# Side-chain swaps in a nanobody modelled against MlaB

The starting design was a 126-residue nanobody (VHH), modelled against a largely helical face of its target, the MlaB component of the Mla ABC-type transporter from Acidobacteriaceae. All structures and binding effects described here were computed, and none was measured.

Target sequence: MLKIERSSDGNVTTLHLIGRLQEEHIPELIREIEKSGSVIQISMAEVDLVDLAGIRFLARCRSEGIPLLNSSQYITEWIDKELL

Starting nanobody: QVQLQESGGGLVQAGGSLRLSCAASGSTFSIKYMGWYRQAPGKEREFVAGIYRSGSTKYADSVKGRFTISRDNAKNTVYLQMNSLKPEDTAVYYCAVGTRFRLSRSLDDEGLYDYWGQGTQVTVSS

Predicted complex (target, then binder):
């Protein structure tokens, strides 16, 4: 189960991911990012699990210039290995 | 709204080099994607190279190893260094930029780009 919560400080929108980021959640996350415009970041503080599809998607987000906040060292290293 | 200014085209002998530039102006948001396409007479427009804001790239197989795409994010300018040019590289070269996230599309997808330049002629003589 993934929950996506949105917050904004007026300049930057943060998508807070809560729970498990798996392949089935990626279309919803894409929709949330695409409707937010160009100033967005993703918080990983409450992410318990990411599957391979999720890791590849996060790698794409980094290539787009979207900051990933509070990513664990394990997830960060896995993203680095999957960079295109 | 976004305007693209290409430069650097011209006539060159086979084996020579050219460097194309394309500056984007008028955008209130960061340019997400930048790329180059080309169209020879009687042919469909084809992907040449693309680059993400991070600097990650993709190339068409026909130019890999000979062409290098780069970008300067502070200037919103994309470059195409073309080395070892062949007569088959003769075409009008188009700059393209994408200003909106398109996370399900790759760099060689025309739908990634929402603004296109007027094109610059590159002619490679034998």
């Amino acid at each position: 189960m993934l929950k996506i919560e949105r917050s904004s400080d007026g300049n930057v929108t943060t998508l807070h991911l809560i729970g498990r980021l798996q392949e089935e959640h990626i279309p919803e996350l894409i929709r949330e990012i695409e409707k937010s415009g160009s100033v967005i970041q993703i918080s990983m503080a409450e992410v318990d699990l990411v599957d391979l599809a999720g890791i590849r998607f996060l790698a794409r987000c980094r290539s787009e210039g979207i900051p990933l906040l509070n990513s664990s060292q394990y997830i960060t290293e896995w993203i680095d290995k999957e960079l295109l | 709204q976004v305007q693209l200014q290409e430069s650097g085209g011209g006539l060159v002998q086979a084996g020579g080099s050219l460097r194309l530039s394309c500056a984007a102006s008028g955008s209130t948001f960061s340019i997400k994607y930048m790329g180059w396409y080309r169209q020879a007479p009687g042919k469909e427009r084809e992907f040449v190279a693309g680059i993400y804001r991070s600097g990650s790239t993709k190339y068409a197989d026909s130019v890999k190893g000979r062409f290098t795409i780069s970008r300067d994010n502070a200037k919103n300018t994309v470059y195409l260094q073309m080395n070892s040019l062949k007569p088959e590289d003769t075409a009008v070269y188009y700059c393209a930029v994408g200003t909106r996230f398109r996370l399900s599309r790759s760099l060689d997808d025309e739908g990634l780009y929402d603004y296109w330049g007027q094109g610059t002629q590159v002619t490679v003589s034998s």

Residues are numbered sequentially along each chain, without an antibody numbering scheme. In the binder's CDR3, F101 lay against target I33, I40, E64 and I66, and L103 against target I30, I33, F57 and E64. The main chain of binder R102, L103 and R105 hydrogen-bonded to target R60, and that of L103 also to target E34. In CDR1, Y33 touched and hydrogen-bonded to target E64. In CDR2, Y52 rested on target R60, S63 and E64, while S54 hydrogen-bonded to the backbone of target S63.

Each variant was made from, and compared with, the best design up to that point, called the baseline.

## L103->D

With L103->D in place, the binder was predicted to underperform the baseline. The leucine had covered target I30, I33 and F57, whereas the aspartate variant could not be placed reliably. A short, charged side chain probably paid to shed its water beside these nonpolar residues and gained little in return. The swap was dropped.

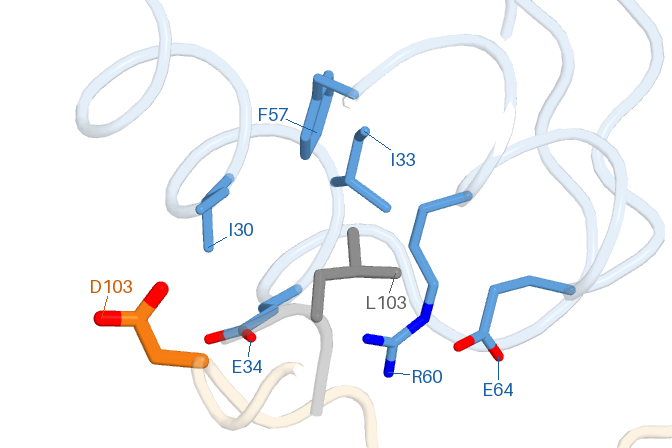
L103->D laid onto the earlier design's pose, with the old side chain in gray, the new one in orange, and target I30, I33, E34, F57, R60 and E64 in blue. The close-ups each come from a single predicted structure, whose polar contacts are dashed; the description keeps to bonds found in a majority of the models.

## F101->Y + L103->Y + S104->Y

For F101->Y + L103->Y + S104->Y, the predicted direction of binding was downward. Binder F101 and L103 had supplied much of the nonpolar contact, while S104 only grazed target E34. No dependable pose emerged with the three tyrosines, so the loss could not be traced to any one of them. The starting design remained the baseline.

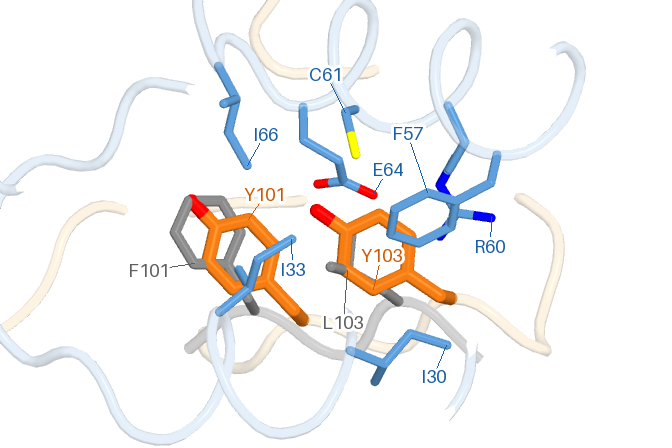
L103->Y and F101->Y, shown with target residues including I30, I33, F57 and R60.

## K32->R + L103->Y

Modelling K32->R + L103->Y suggested better binding to the target. Binder K32 had scarcely reached target E64, but the longer arginine formed a salt bridge with it. Binder Y103 kept the contacts with target I30 and F57 and the backbone bond to R60. It also lay against target I26 and R60, while giving up I33, E64 and the bond to E34. Nearby, binder F101 left target I66 and gained I30, E34 and F57.

Both the charge pairing and the broader aromatic surface were plausible contributors, although neither was isolated. The pair became part of the baseline.

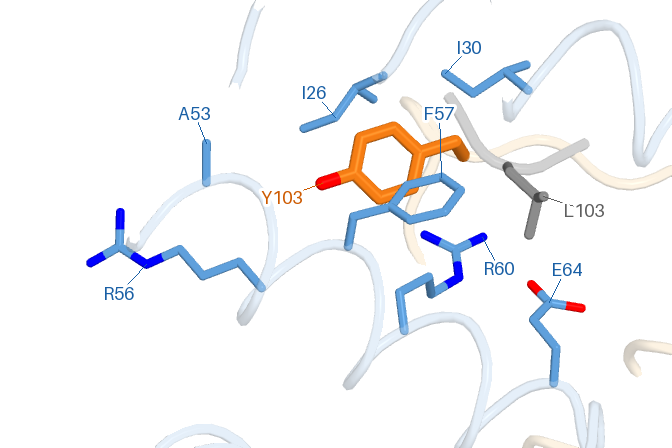
L103->Y, shown with target residues including I26, I30, F57 and R60.

## F101->Y

With F101->Y in place, the binder fell below the baseline in predicted binding. The phenylalanine had touched target I30, I33, E34, F57 and E64. The tyrosine kept only I33 of these and shifted toward target I40 and I66. Binder Y52 gained contact with target E64, but the salt bridge from binder R32 was lost. In this setting, the added hydroxyl appeared to move the ring out of a favorable position, and F101 was retained.

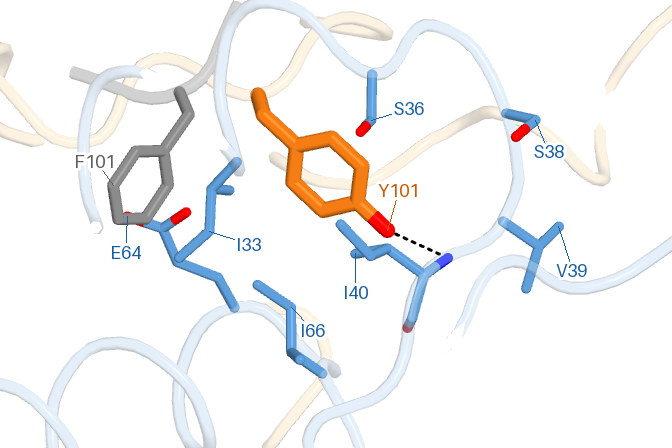
F101->Y, shown with target residues including I33, I40, E64 and I66.

## F101->H

For F101->H, predicted binding moved sharply downward. The phenylalanine's contacts around target I30, I33 and F57 gave way to a complex with no reliable arrangement. Histidine is smaller and more polar, and was probably a poor cover for this hydrophobic surface. The swap was discarded.

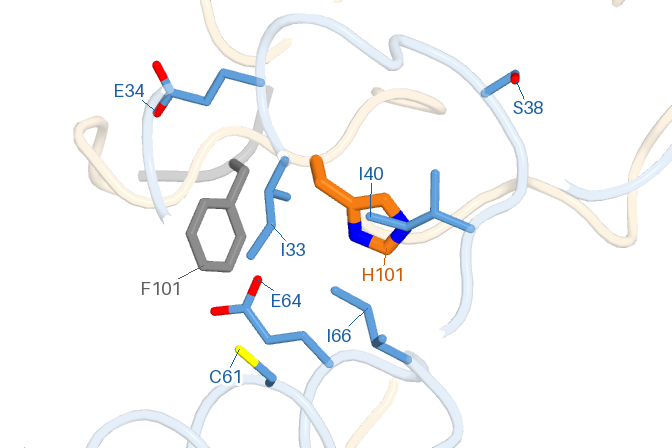
F101->H, shown with target residues including I33, E34, E64 and I66.

## R105->Y

Evaluation of R105->Y suggested essentially unchanged binding in the model. Both residues hydrogen-bonded to target R60 through the main chain, which may explain why such different side chains were interchangeable. The baseline kept R105.

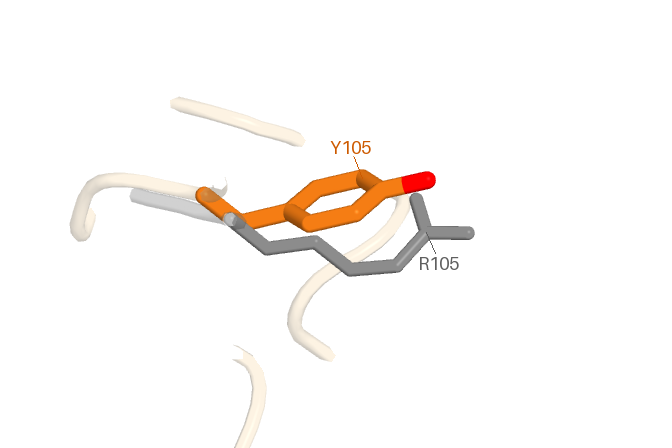
R105->Y, with no target residue near enough to be drawn.

## R105->D

With R105->D in place, the binder was predicted to fall far short of the baseline. The arginine had contributed a backbone bond to target R60, and the variant had no trustworthy pose. Because tyrosine had been tolerated, losing the positive charge was an unlikely explanation by itself. Aspartate may instead have disturbed the loop's shape or local electrostatics, and it was not kept.

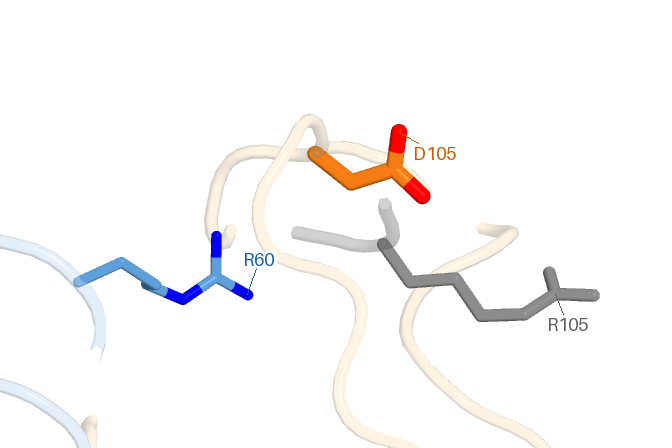
R105->D, shown with target R60.

## F29->M + F101->Y + R105->Y

The computed effect of F29->M + F101->Y + R105->Y on binding was downward. Binder F29 had brushed target G37, whereas methionine made no lasting contact. Binder Y105 preserved the backbone bond to target R60. The main change was at binder position 101, where tyrosine touched target I33 and I66 but lost I30, E34, F57 and E64. This resembled the single F101->Y variant and suggested a shared cause. The baseline was unchanged.

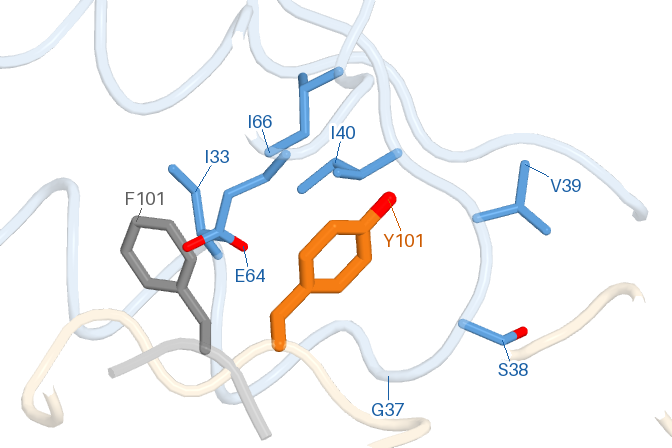
F101->Y, shown with target residues including I33, G37, I40 and I66.

## F101->Y + R105->Y

Modelling F101->Y + R105->Y pointed to much poorer binding. With the binder's placement uncertain, neither the ring packing at its position 101 nor the backbone bond from position 105 could be confirmed. The contacts did not explain why this pair fared worse than it had alongside F29->M. Neither swap was adopted.

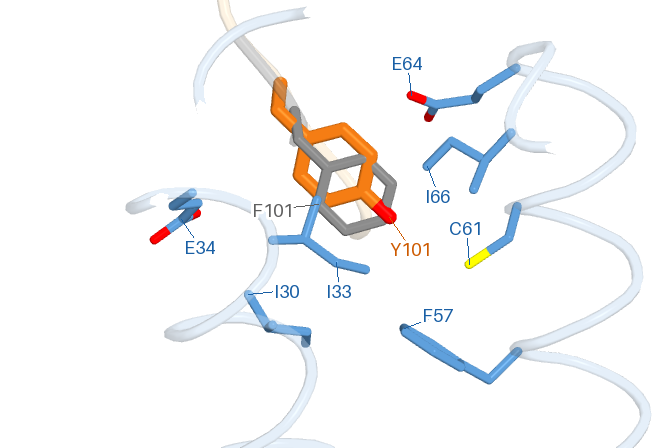
F101->Y, shown with target residues including I30, I33, F57 and E64.

## S54->N

With S54->N in place, the binder was expected to underperform the baseline. Asparagine still touched target S63 and kept the bond between the two backbones, but the hydrogen bond from the serine side chain to the S63 backbone disappeared. The small hydroxyl probably had a reach and geometry that the longer amide could not reproduce. Binder S54 stayed.

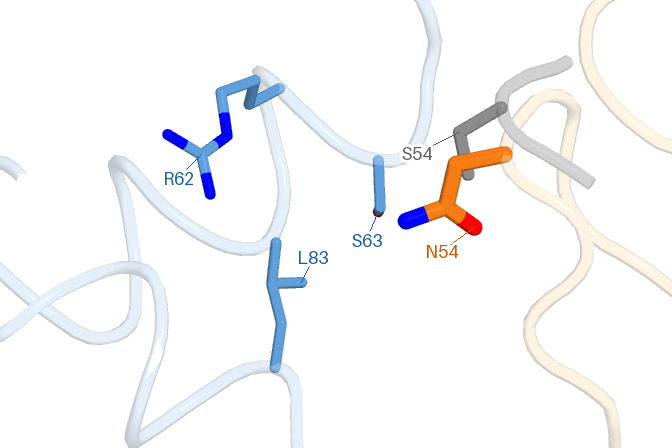
S54->N, shown with target R62, S63 and L83.

## S104->Y

For S104->Y, the predicted direction of binding was upward. The serine had made no consistent contact in this baseline, whereas tyrosine lay against target I30. The ring seemed to extend the nonpolar interface around a residue already touched by binder F101 and Y103. This variant became the baseline, now carrying R32, Y103 and Y104.

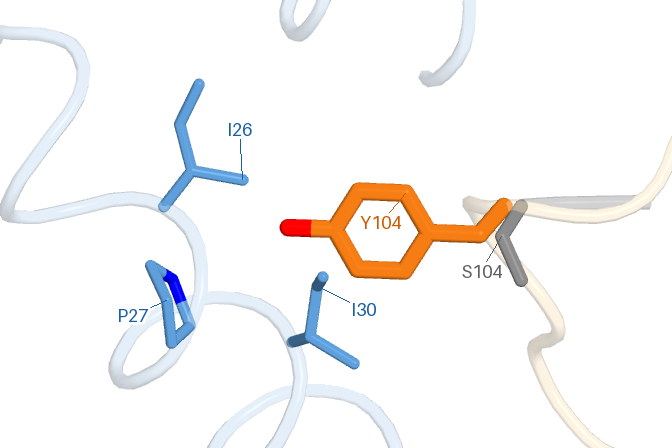
S104->Y, shown with target I26, P27 and I30.

## F101->Y on the Y104 baseline

Modelling F101->Y on this baseline suggested little change in binding. The tyrosine remained on target I30, I33 and E64, exchanging F57 for E34, and did not shift toward I40 and I66 as before. Binder Y104 may have helped hold the loop in a shape that accommodated the hydroxyl, so that the cost of the swap depended on its neighbors. With no gain, the baseline kept F101.

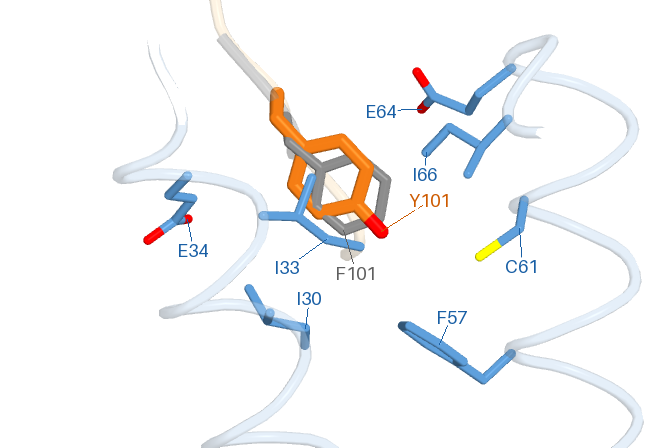
F101->Y, shown with target residues including I30, I33, E34 and E64.

## F29->L + S56->K

With F29->L + S56->K in place, the binder roughly matched the baseline in predicted binding. Binder position 29 lost a faint contact with target S38. Binder K56 skimmed target S63, as the serine had, and also L83. Both positions appeared too peripheral to matter much, and neither swap was retained.

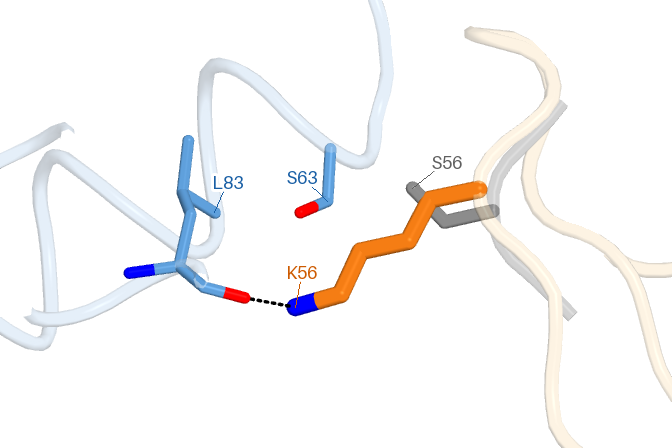
S56->K, shown with target S63 and L83.

## F29->L

For F29->L alone, predicted binding showed no clear movement. A glancing contact with target S38 became a hydrogen bond from the leucine's main chain. Such a bond at the rim may merely have replaced one with water. The baseline kept F29.

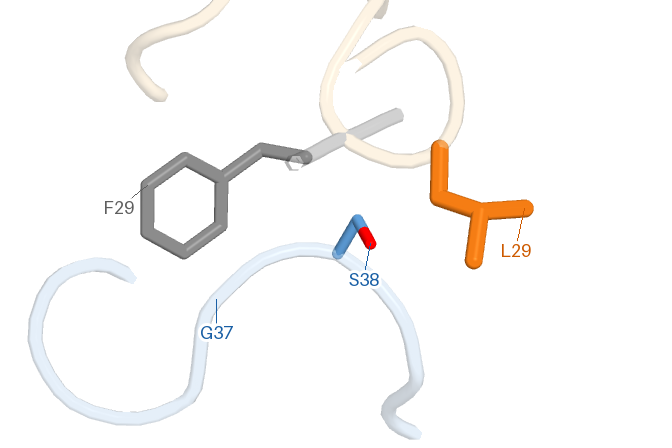
F29->L, shown with target G37 and S38.

## Y33->I + Y103->L

Computation for Y33->I + Y103->L suggested far poorer binding, and no convincing pose was obtained. Isoleucine at binder position 33 lacked the hydroxyl with which tyrosine could bond to target E64. Leucine at binder position 103 removed the ring that had spanned target I26, I30, F57 and R60. Since the starting design had docked with L103, the loss of binder Y33 was the stronger suspect, though it was not tested alone. Both tyrosines stayed.

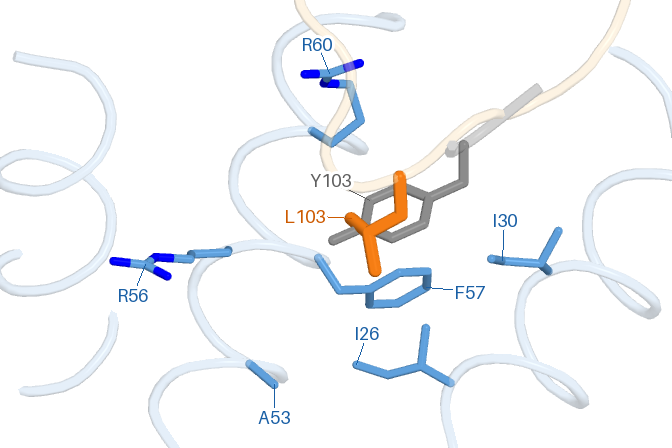
Y103->L, shown with target residues including I26, I30, F57 and R60.

## K58->D + F101->Y + R105->Y

With K58->D + F101->Y + R105->Y in place, the binder was predicted to outperform the baseline. Binder Y101 again touched target I30, I33, E34 and E64, having exchanged F57 for E34, and binder Y105 kept the backbone bond to target R60. Neither lysine nor aspartate at binder position 58 made a persistent target contact.

The contacts therefore did not explain the gain. The charge reversal might have acted at a distance or through the binder's own conformation, but no variant isolated it. All three swaps were carried forward.

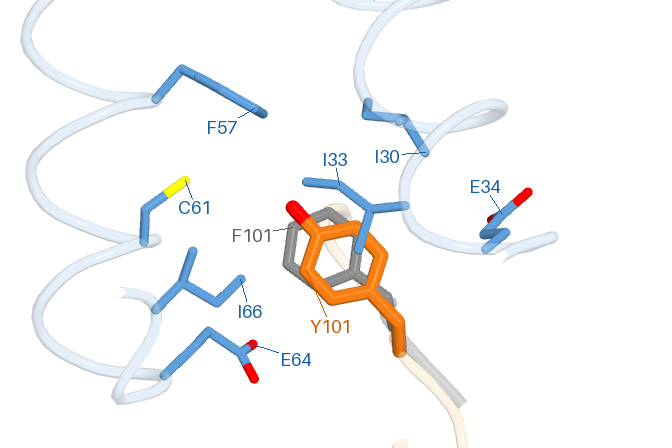
F101->Y, shown with target residues including I30, I33, E34, F57 and E64.

## Y52->F + Y105->R

For Y52->F + Y105->R, predicted binding dropped steeply. Binder Y52 had rested on target R60 and S63, and binder Y105 had bonded to R60 through its backbone, but the variant could not be positioned with confidence. Earlier baselines had tolerated R105, which cast suspicion on the missing hydroxyl at position 52. However, that hydroxyl had shown no bond to the target, and arginine might have behaved differently in this background. The pair was rejected.

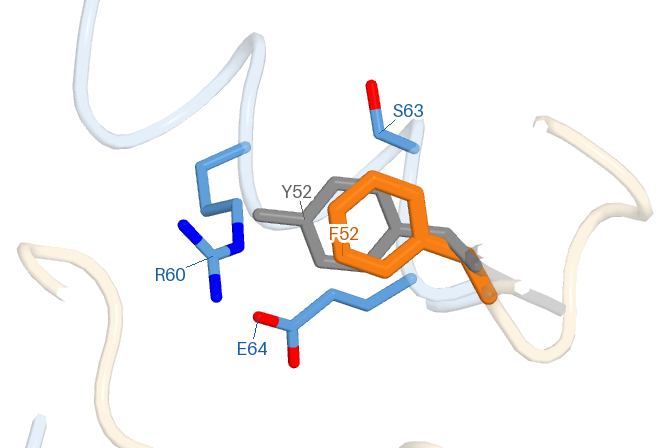
Y52->F, shown with target R60, S63 and E64.

## Y101->G + Y105->W + L112->G

Modelling Y101->G + Y105->W + L112->G indicated much weaker binding, with no well-defined complex. Glycine at binder position 101 removed the ring covering target I30, I33, E34 and E64. Binder Y105 had bonded to target R60, which binder L112 had only brushed. Lost packing and a loop loosened by two glycines were likely causes, although the bulky tryptophan could also have contributed. The baseline stood.

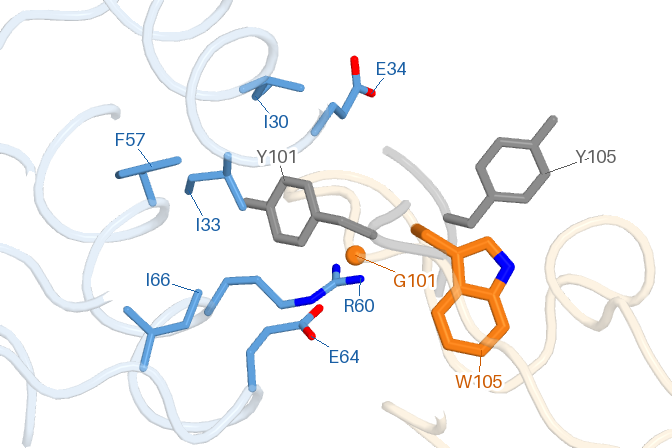
Y101->G and Y105->W laid onto the earlier design's pose, with target residues including I30, I33, E34, R60 and E64.

## Y105->Q

With Y105->Q in place, the binder was predicted to be about level with the baseline. Glutamine maintained the backbone bond to target R60, consistent with a position that needed a suitable main-chain shape but no aromatic ring. Binder Y105 was retained.

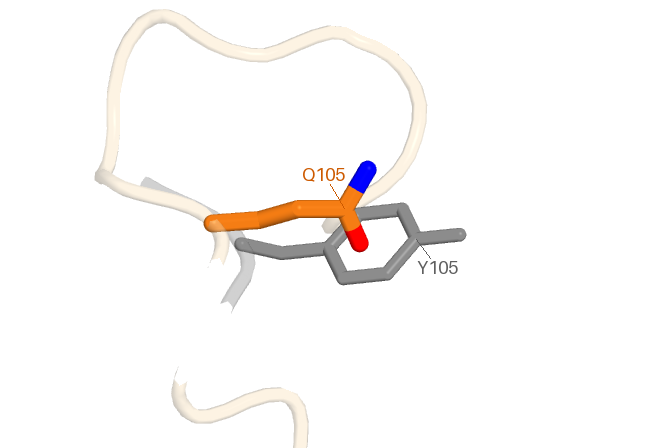
Y105->Q, with no target residue close enough to appear.

## The resulting design

The best design overall carried K32->R + K58->D + F101->Y + L103->Y + S104->Y + R105->Y. It was predicted to bind far better than the starting nanobody, with moderate confidence in the modelled interface. It contained the same three tyrosines, at positions 101, 103 and 104, that had together lowered predicted binding in the starting background.

Final nanobody: QVQLQESGGGLVQAGGSLRLSCAASGSTFSIRYMGWYRQAPGKEREFVAGIYRSGSTDYADSVKGRFTISRDNAKNTVYLQMNSLKPEDTAVYYCAVGTRYRYYYSLDDEGLYDYWGQGTQVTVSS

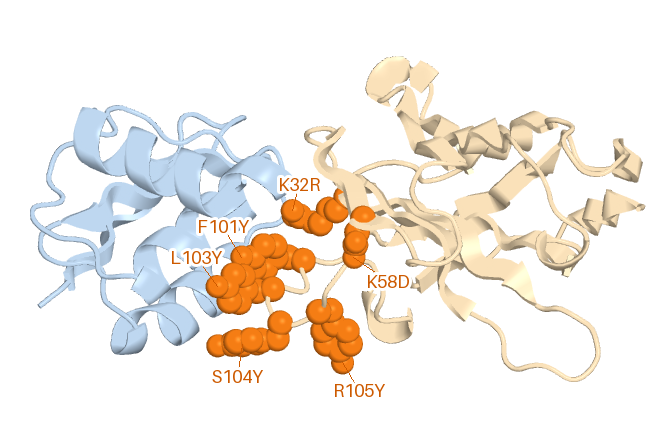
The whole final complex, with the target in pale blue, the binder in pale orange and the side chains that differ from the start as orange spheres.

## What the predictions favored for this target

The predictions favored aromatic CDR3 side chains over the nonpolar patch formed by target I26, I30, I33 and F57. Binder Y103 spanned much of this patch, and Y104 on target I30 gave the only gain attributable to a single swap. Binder position 101 suited phenylalanine, with tyrosine matching it only once R32, Y103 and Y104 were all present.

Beside that patch, the favored designs met target E64 with a salt bridge from binder R32 and a hydrogen bond from binder Y33. They kept binder Y52 on target R60 and S63, and the small hydroxyl of binder S54 on the S63 backbone. Target R60 was held by the main chain of binder positions 102, 103 and 105, the last of which accepted arginine, tyrosine or glutamine in suitable backgrounds.

The predictions argued against aspartate at binder positions 103 and 105, histidine at 101 and asparagine at 54. Less directly, because these swaps came in combinations, they also argued against replacing binder Y33 or Y52 and against glycine at positions 101 and 112. Swaps at peripheral binder positions 29 and 56 brought no predicted gain over the baseline, and the contribution of binder D58 remained unresolved.